# Side-chain replacements in a minibinder against a Drosophila NTR domain

The target is the NTR domain of tissue inhibitor of metalloproteinase from Drosophila melanogaster.

Target sequence: CSCMPSHPQTHFAQADYVVQLRVLRKSDTIEPGRTTYKVHIKRTYKATSEARRMLRDGRLSTPQDDAMCGINLDLGKVYIVAGRMPTLNICSYYKEYTRMTITERHGFSGGYAKATNC

Starting minibinder: NLYERFLDALVDKMNKLASKGVKKMSDKKVKAVFKKIQKKGFSDKEVEKAAIKLAELYAKGGDEKDFKKLLKSL

Computed backbone of the complex, before any changes:
């Protein structure tokens, strides 16, 4: 499975949601073939009305199978995630908050919205 | 954790100030301030104040000498 690289600003522009979240737990048994992550949404930087509704319960899913572009998140860690409804895959943006550059943190939290309108 | 709180406060203030100066902030400077915070054992409020001071320094165009002065003042 492969994904064309995108600049973080492009990820922000194309995303249905951009959130800062902490990963609480995961389950492989809620939806067949998928891993469901239960998360705490700390901040919502961008969300369509539908994305906001679907994220209300704090759940994100990803394929279990690497061939289907599934990803892994570490429990207890804080990420910024920018993705399409409501799935996570290798083409989404997801990065541990403390490992991001200050430019990326500033961009996702407000800077990219001011610089581009998508 | 304390690093996350520092980073949140810093980024929130950078967004509020919205000046070209805050965009020049480097990861090295951010880490240097946090190392001082850890060494000194700052409270949550002191951590937030330090983050605000750093953001404000860059918003007003502070240079390397101003940064060193800020770091010493912590």
């Amino acid at each position: 499975c492969s994904c064309m690289p995108s600049h973080p600003q492009t990820h922000f522009a194309q995303a249905d949601y951009v959130v800062q979240l902490r990963v609480l737990r995961k389950s492989d048994t809620i939806e067949p073939g998928r891993t469901t992550y239960k998360v705490h949404i700390k901040r919502t930087y961008k969300a369509t009305s539908e994305a906001r509704r679907m994220l209300r319960d704090g759940r994100l899913s990803t394929p279990q199978d690497d061939a289907m572009c599934g990803i892994n998140l570490d429990l207890g860690k804080v990420y910024i995630v920018a993705g399409r409804m409501p799935t996570l895959n290798i083409c989404s943006y997801y990065k541990e908050y403390t490992r991001m550059t200050i430019t990326e943190r500033h961009g996702f939290s407000g800077g990219y919205a001011k610089a581009t309108n998508c | 954790n304390l690093y996350e709180r520092f980073l949140d406060a810093l980024v929130d203030k950078m967004n509020k100030l919205a000046s070209k100066g805050v965009k020049k902030m480097s990861d090295k400077k951010v880490k240097a301030v946090f190392k001082k915070i850890q060494k000194k054992g700052f409270s949550d409020k002191e951590v937030e104040k330090a983050a605000i001071k750093l953001a404000e320094l860059y918003a007003k165009g502070g240079d390397e000498k101003d940064f060193k002065k800020l770091l010493k003042s912590l």

Nothing here is measured; all structures and outcomes are computed predictions.

## Helix 1 and the following loop

The first step replaces A with G at binder position 18, and the computed effect on binding is negative. This loop alanine only grazes target K114, and glycine holds no lasting contact. Binder V22 and K23 gain contacts with target H106 and C118, respectively, so the loss may instead reflect a more flexible loop. The starting design remains the running best.

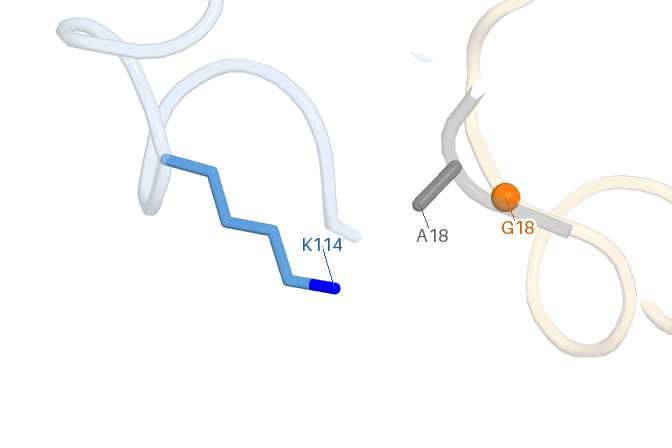
A to G at position 18 near target K114, with the old side chain gray, the new one orange and target residues blue. Each close-up shows one of several predicted models, with close polar atoms joined by dashes; the text follows the consensus of the predictions, so the two can differ.

With M to F at position 14, predicted binding drops. The methionine, in helix 1, rests against target I102 and H106, whereas the variant cannot be placed reliably. A rigid ring may fit poorly where a flexible chain sits.

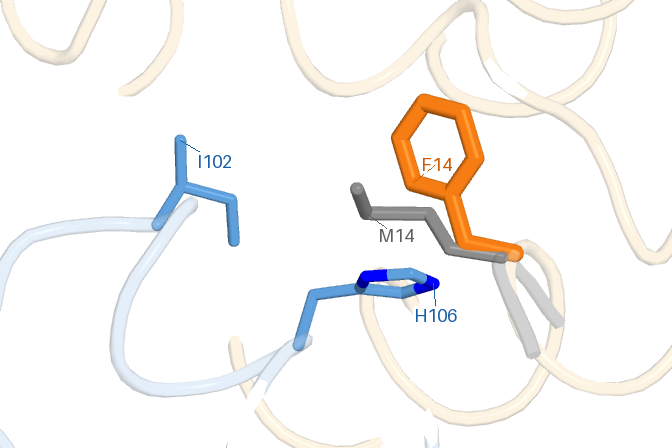
M to F at position 14, with target I102 and H106.

The prediction for E to Q at position 4, together with N to L at position 15, is a large loss. Binder E4 forms a salt bridge with target R22 and touches V78, while binder N15 hydrogen-bonds to target H106, S109 and K114. The variant's binding mode is uncertain, and this step cannot separate the two replacements.

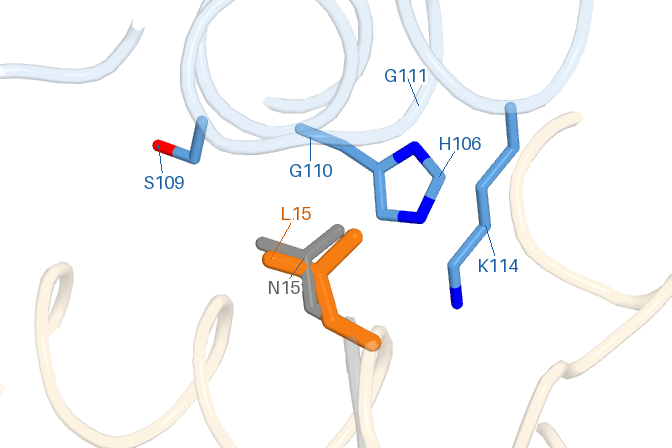
N to L at position 15, with target H106, S109, G110, G111 and K114.

## Helices 3 and 1 opposite target T101 to S109

In this model, K to N at position 23 with D to M at position 27 leaves the binder far worse at binding. K23, in helix 2, has no stable target contact. D27, in helix 3, lies against target T101 and hydrogen-bonds to the backbone of I102. Methionine cannot match that bond, a plausible cause, though the variant has no dependable placement.

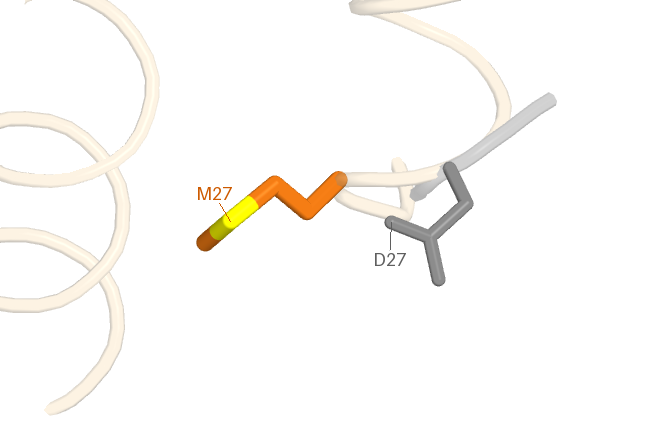
D to M at position 27, with the old binder overlaid on the new pose and no target residue close enough to draw.

For D to Q at position 27 alone, modelled binding is greatly weakened. The complex is again uncertain. Glutamine can accept hydrogen bonds, so the target backbone at I102 may need aspartate's shorter reach or its charge.

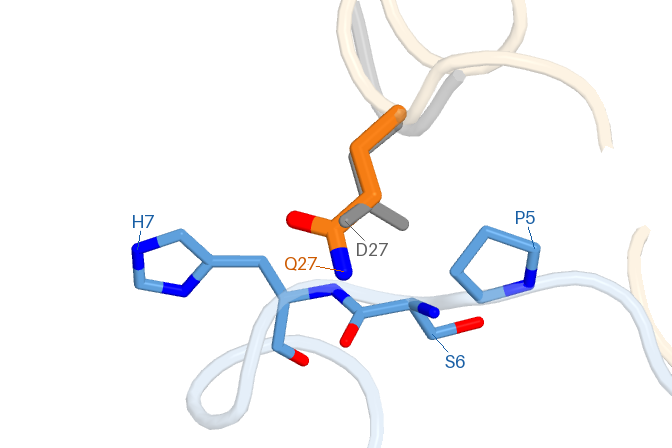
D to Q at position 27, with the old binder overlaid on the new pose and target P5, S6 and H7 drawn.

Computed against the running best, N to L at position 15 alone is flat for binding and is not kept. Leucine trades side-chain hydrogen bonds for packing against target H106, S109 and G110, retaining the backbone bond to K114. Binder D8 shifts from target Q20 and K42 toward R43, and binder M14 leaves target H106. The earlier paired loss therefore probably stems from position 4, alone or in combination.

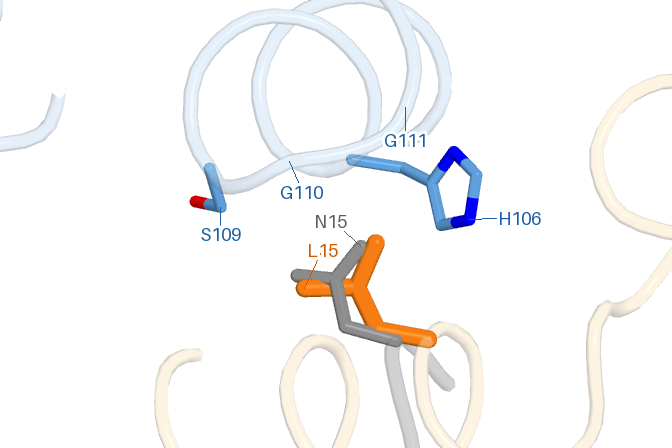
N to L at position 15, with target H106, S109, G110 and G111.

Given D to S at position 27, expected binding drops sharply. No trustworthy arrangement emerges. Serine is short but uncharged, so together with methionine and glutamine it suggests that neither smallness nor polarity substitutes for the carboxylate beside target T101 and I102.

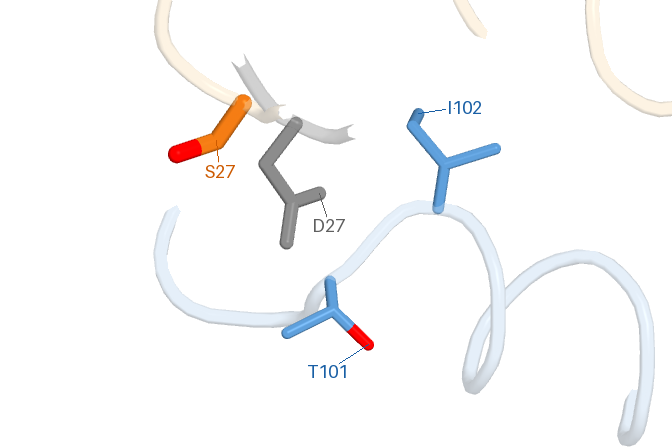
D to S at position 27, with target T101 and I102.

The binding prediction for M to V at position 14 is a large loss. The variant's position on the target is unresolved. Valine probably cannot span target I102 and H106, and its branching suits helices poorly. Since phenylalanine also loses, hydrophobicity alone seems insufficient.

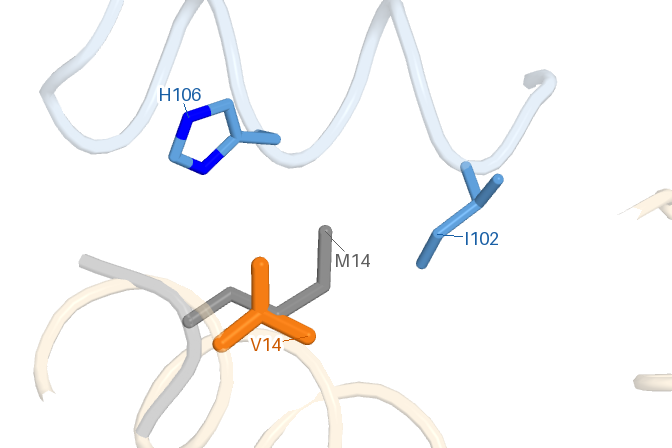
M to V at position 14, with target I102 and H106.

## Helices 4 and 3 behind the contact surface

V to A at position 47 appears to leave the modelled binder better at binding. Neither residue, in helix 4, keeps contact with the target, but binder loop residue M25 now meets target I102. The smaller side chain may let the fold settle differently. This variant becomes the running best.

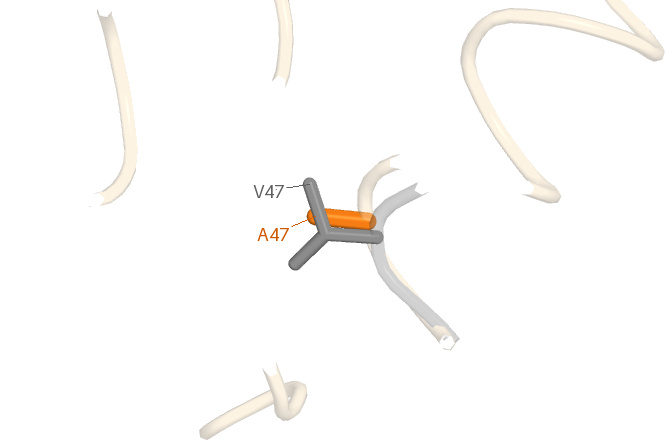
V to A at position 47, with no target residue close enough to draw.

For A to K at position 32, predicted binding is essentially unchanged. This helix 3 site engages the target in neither form. Binder D8 gains packing against target Y97, while binder M25 loses target I102. Alanine stays.

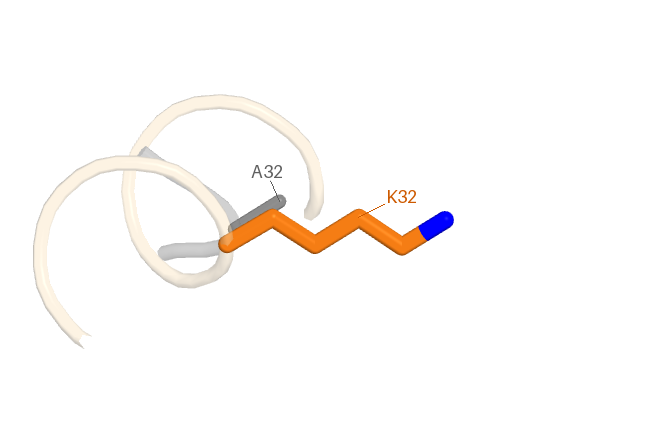
A to K at position 32, with no target residue within drawing range.

## The helix 1 face and its surroundings

Y to H at position 3 computes as flat for binding and is set aside. Either ring lies against target T98, suggesting that this contact does not require tyrosine. Binder D8 and M25 change contacts as in the previous step.

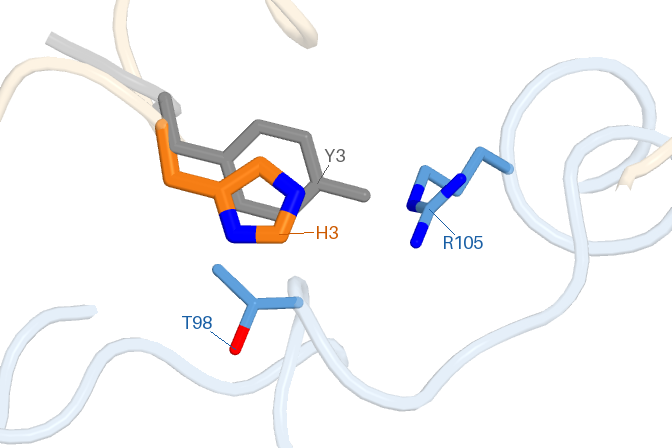
Y to H at position 3, with target T98 and R105.

With N to L at position 15 and L to F at position 70, expected binding stays level. Leucine again covers target H106, S109 and G110, while position 70, in helix 5, makes no persistent contact before or after. Binder M25 and V30 both lose target I102. Neither replacement is carried forward.

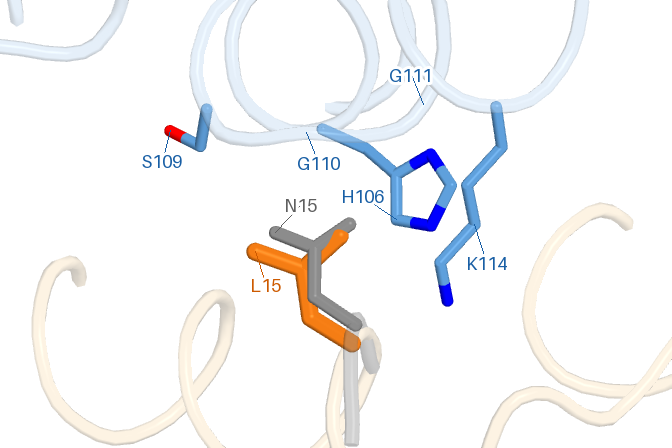
N to L at position 15, with target H106, S109, G110, G111 and K114.

The prediction for D to I at position 8, together with M to I at position 25, is a gain. Binder D8 hydrogen-bonds to target Q20 and Y97 and forms salt bridges with K42 and R43; isoleucine instead nestles against Q20 and Y97. Binder I25 only brushes target I102, a lighter contact than methionine's. Nonpolar packing at position 8 may avoid the cost of stripping water from a charge, but neither replacement is tested alone. Both enter the running best.

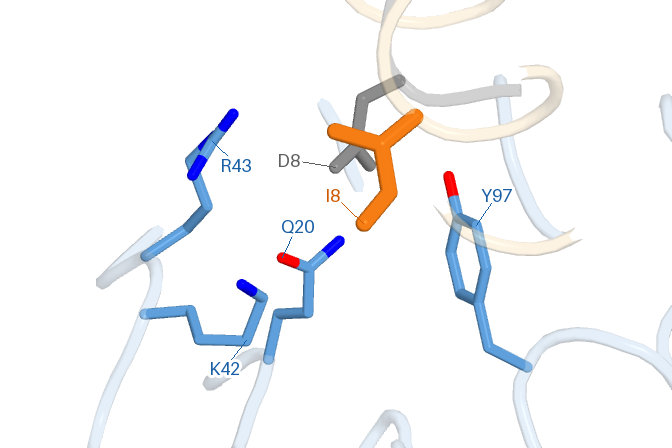
D to I at position 8, with target Q20, K42, R43 and Y97.

On this background, N to L at position 15 leaves the binder far worse at binding in the model. Asparagine here hydrogen-bonds to target H106 and touches S109; the leucine variant has no reliable placement. Because leucine is tolerated earlier, that bond may matter more once the polar contacts of binder D8 are gone.

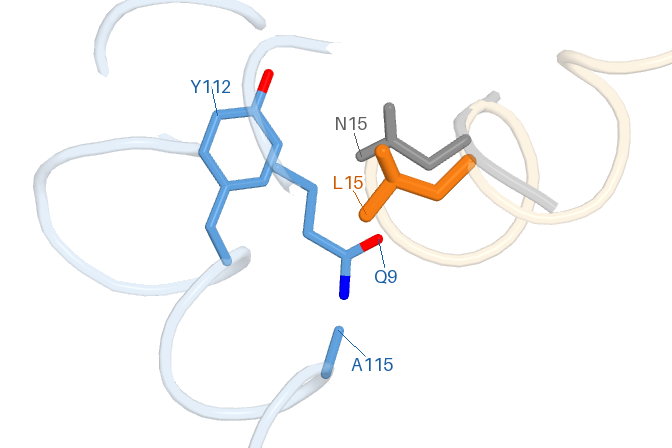
N to L at position 15, with the old binder overlaid on the new pose and target Q9, Y112 and A115 drawn.

For Y to Q at position 3, computed binding is slightly improved. Glutamine sits against target T98 as tyrosine does, so the contacts do not explain the difference. The replacement is kept.

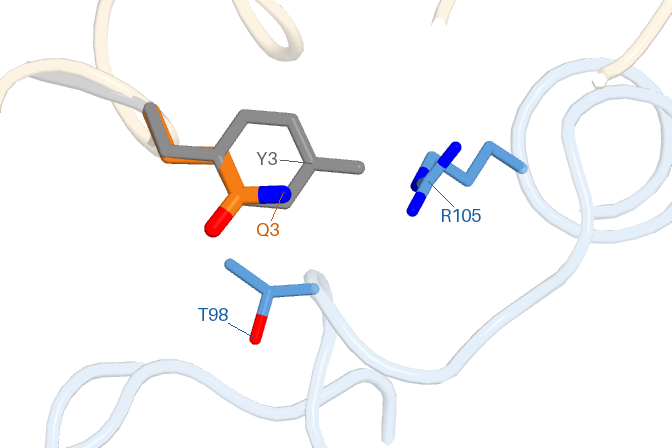
Y to Q at position 3, with target T98 and R105.

## The interface as a whole

The overall best design carries Q3, I8, I25 and A47. Its predicted binding is far better than that of the start, with moderate confidence in the interface.

Final minibinder: NLQERFLIALVDKMNKLASKGVKKISDKKVKAVFKKIQKKGFSDKEAEKAAIKLAELYAKGGDEKDFKKLLKSL

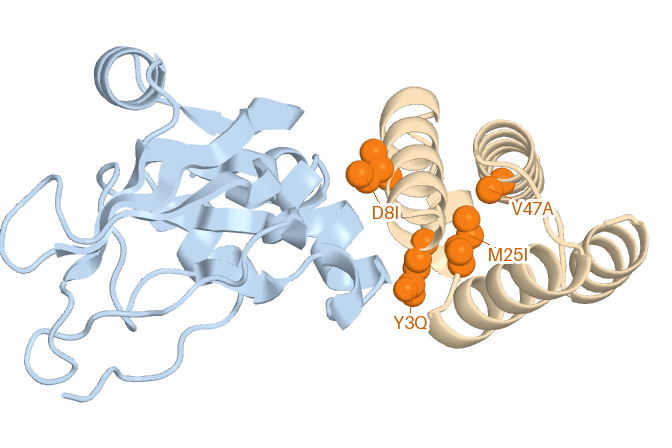
The final complex, with the target pale blue, the binder pale orange and side chains that differ from the start as orange spheres.

The predictions favor a helix 1 that combines nonpolar packing with polar anchors. Binder L7, I8 and V11 cover target Q20, Y97, T98 and R105, while acidic binder E4 and D12 pair with target R22 and R43. Isoleucine at position 8 is supported only alongside I25. Around target I102 and H106, the predictions favor flexible methionine at binder position 14, hydrogen-bonding asparagine at 15 and aspartate at 27, with V30 adding packing. Position 3 accepts several side chains, with glutamine slightly preferred, and small A47 appears to help indirectly.

They disfavor glycine at 18, phenylalanine or valine at 14, neutral substitutes at 27, and leucine at 15 when combined with Q4 or with I8 and I25.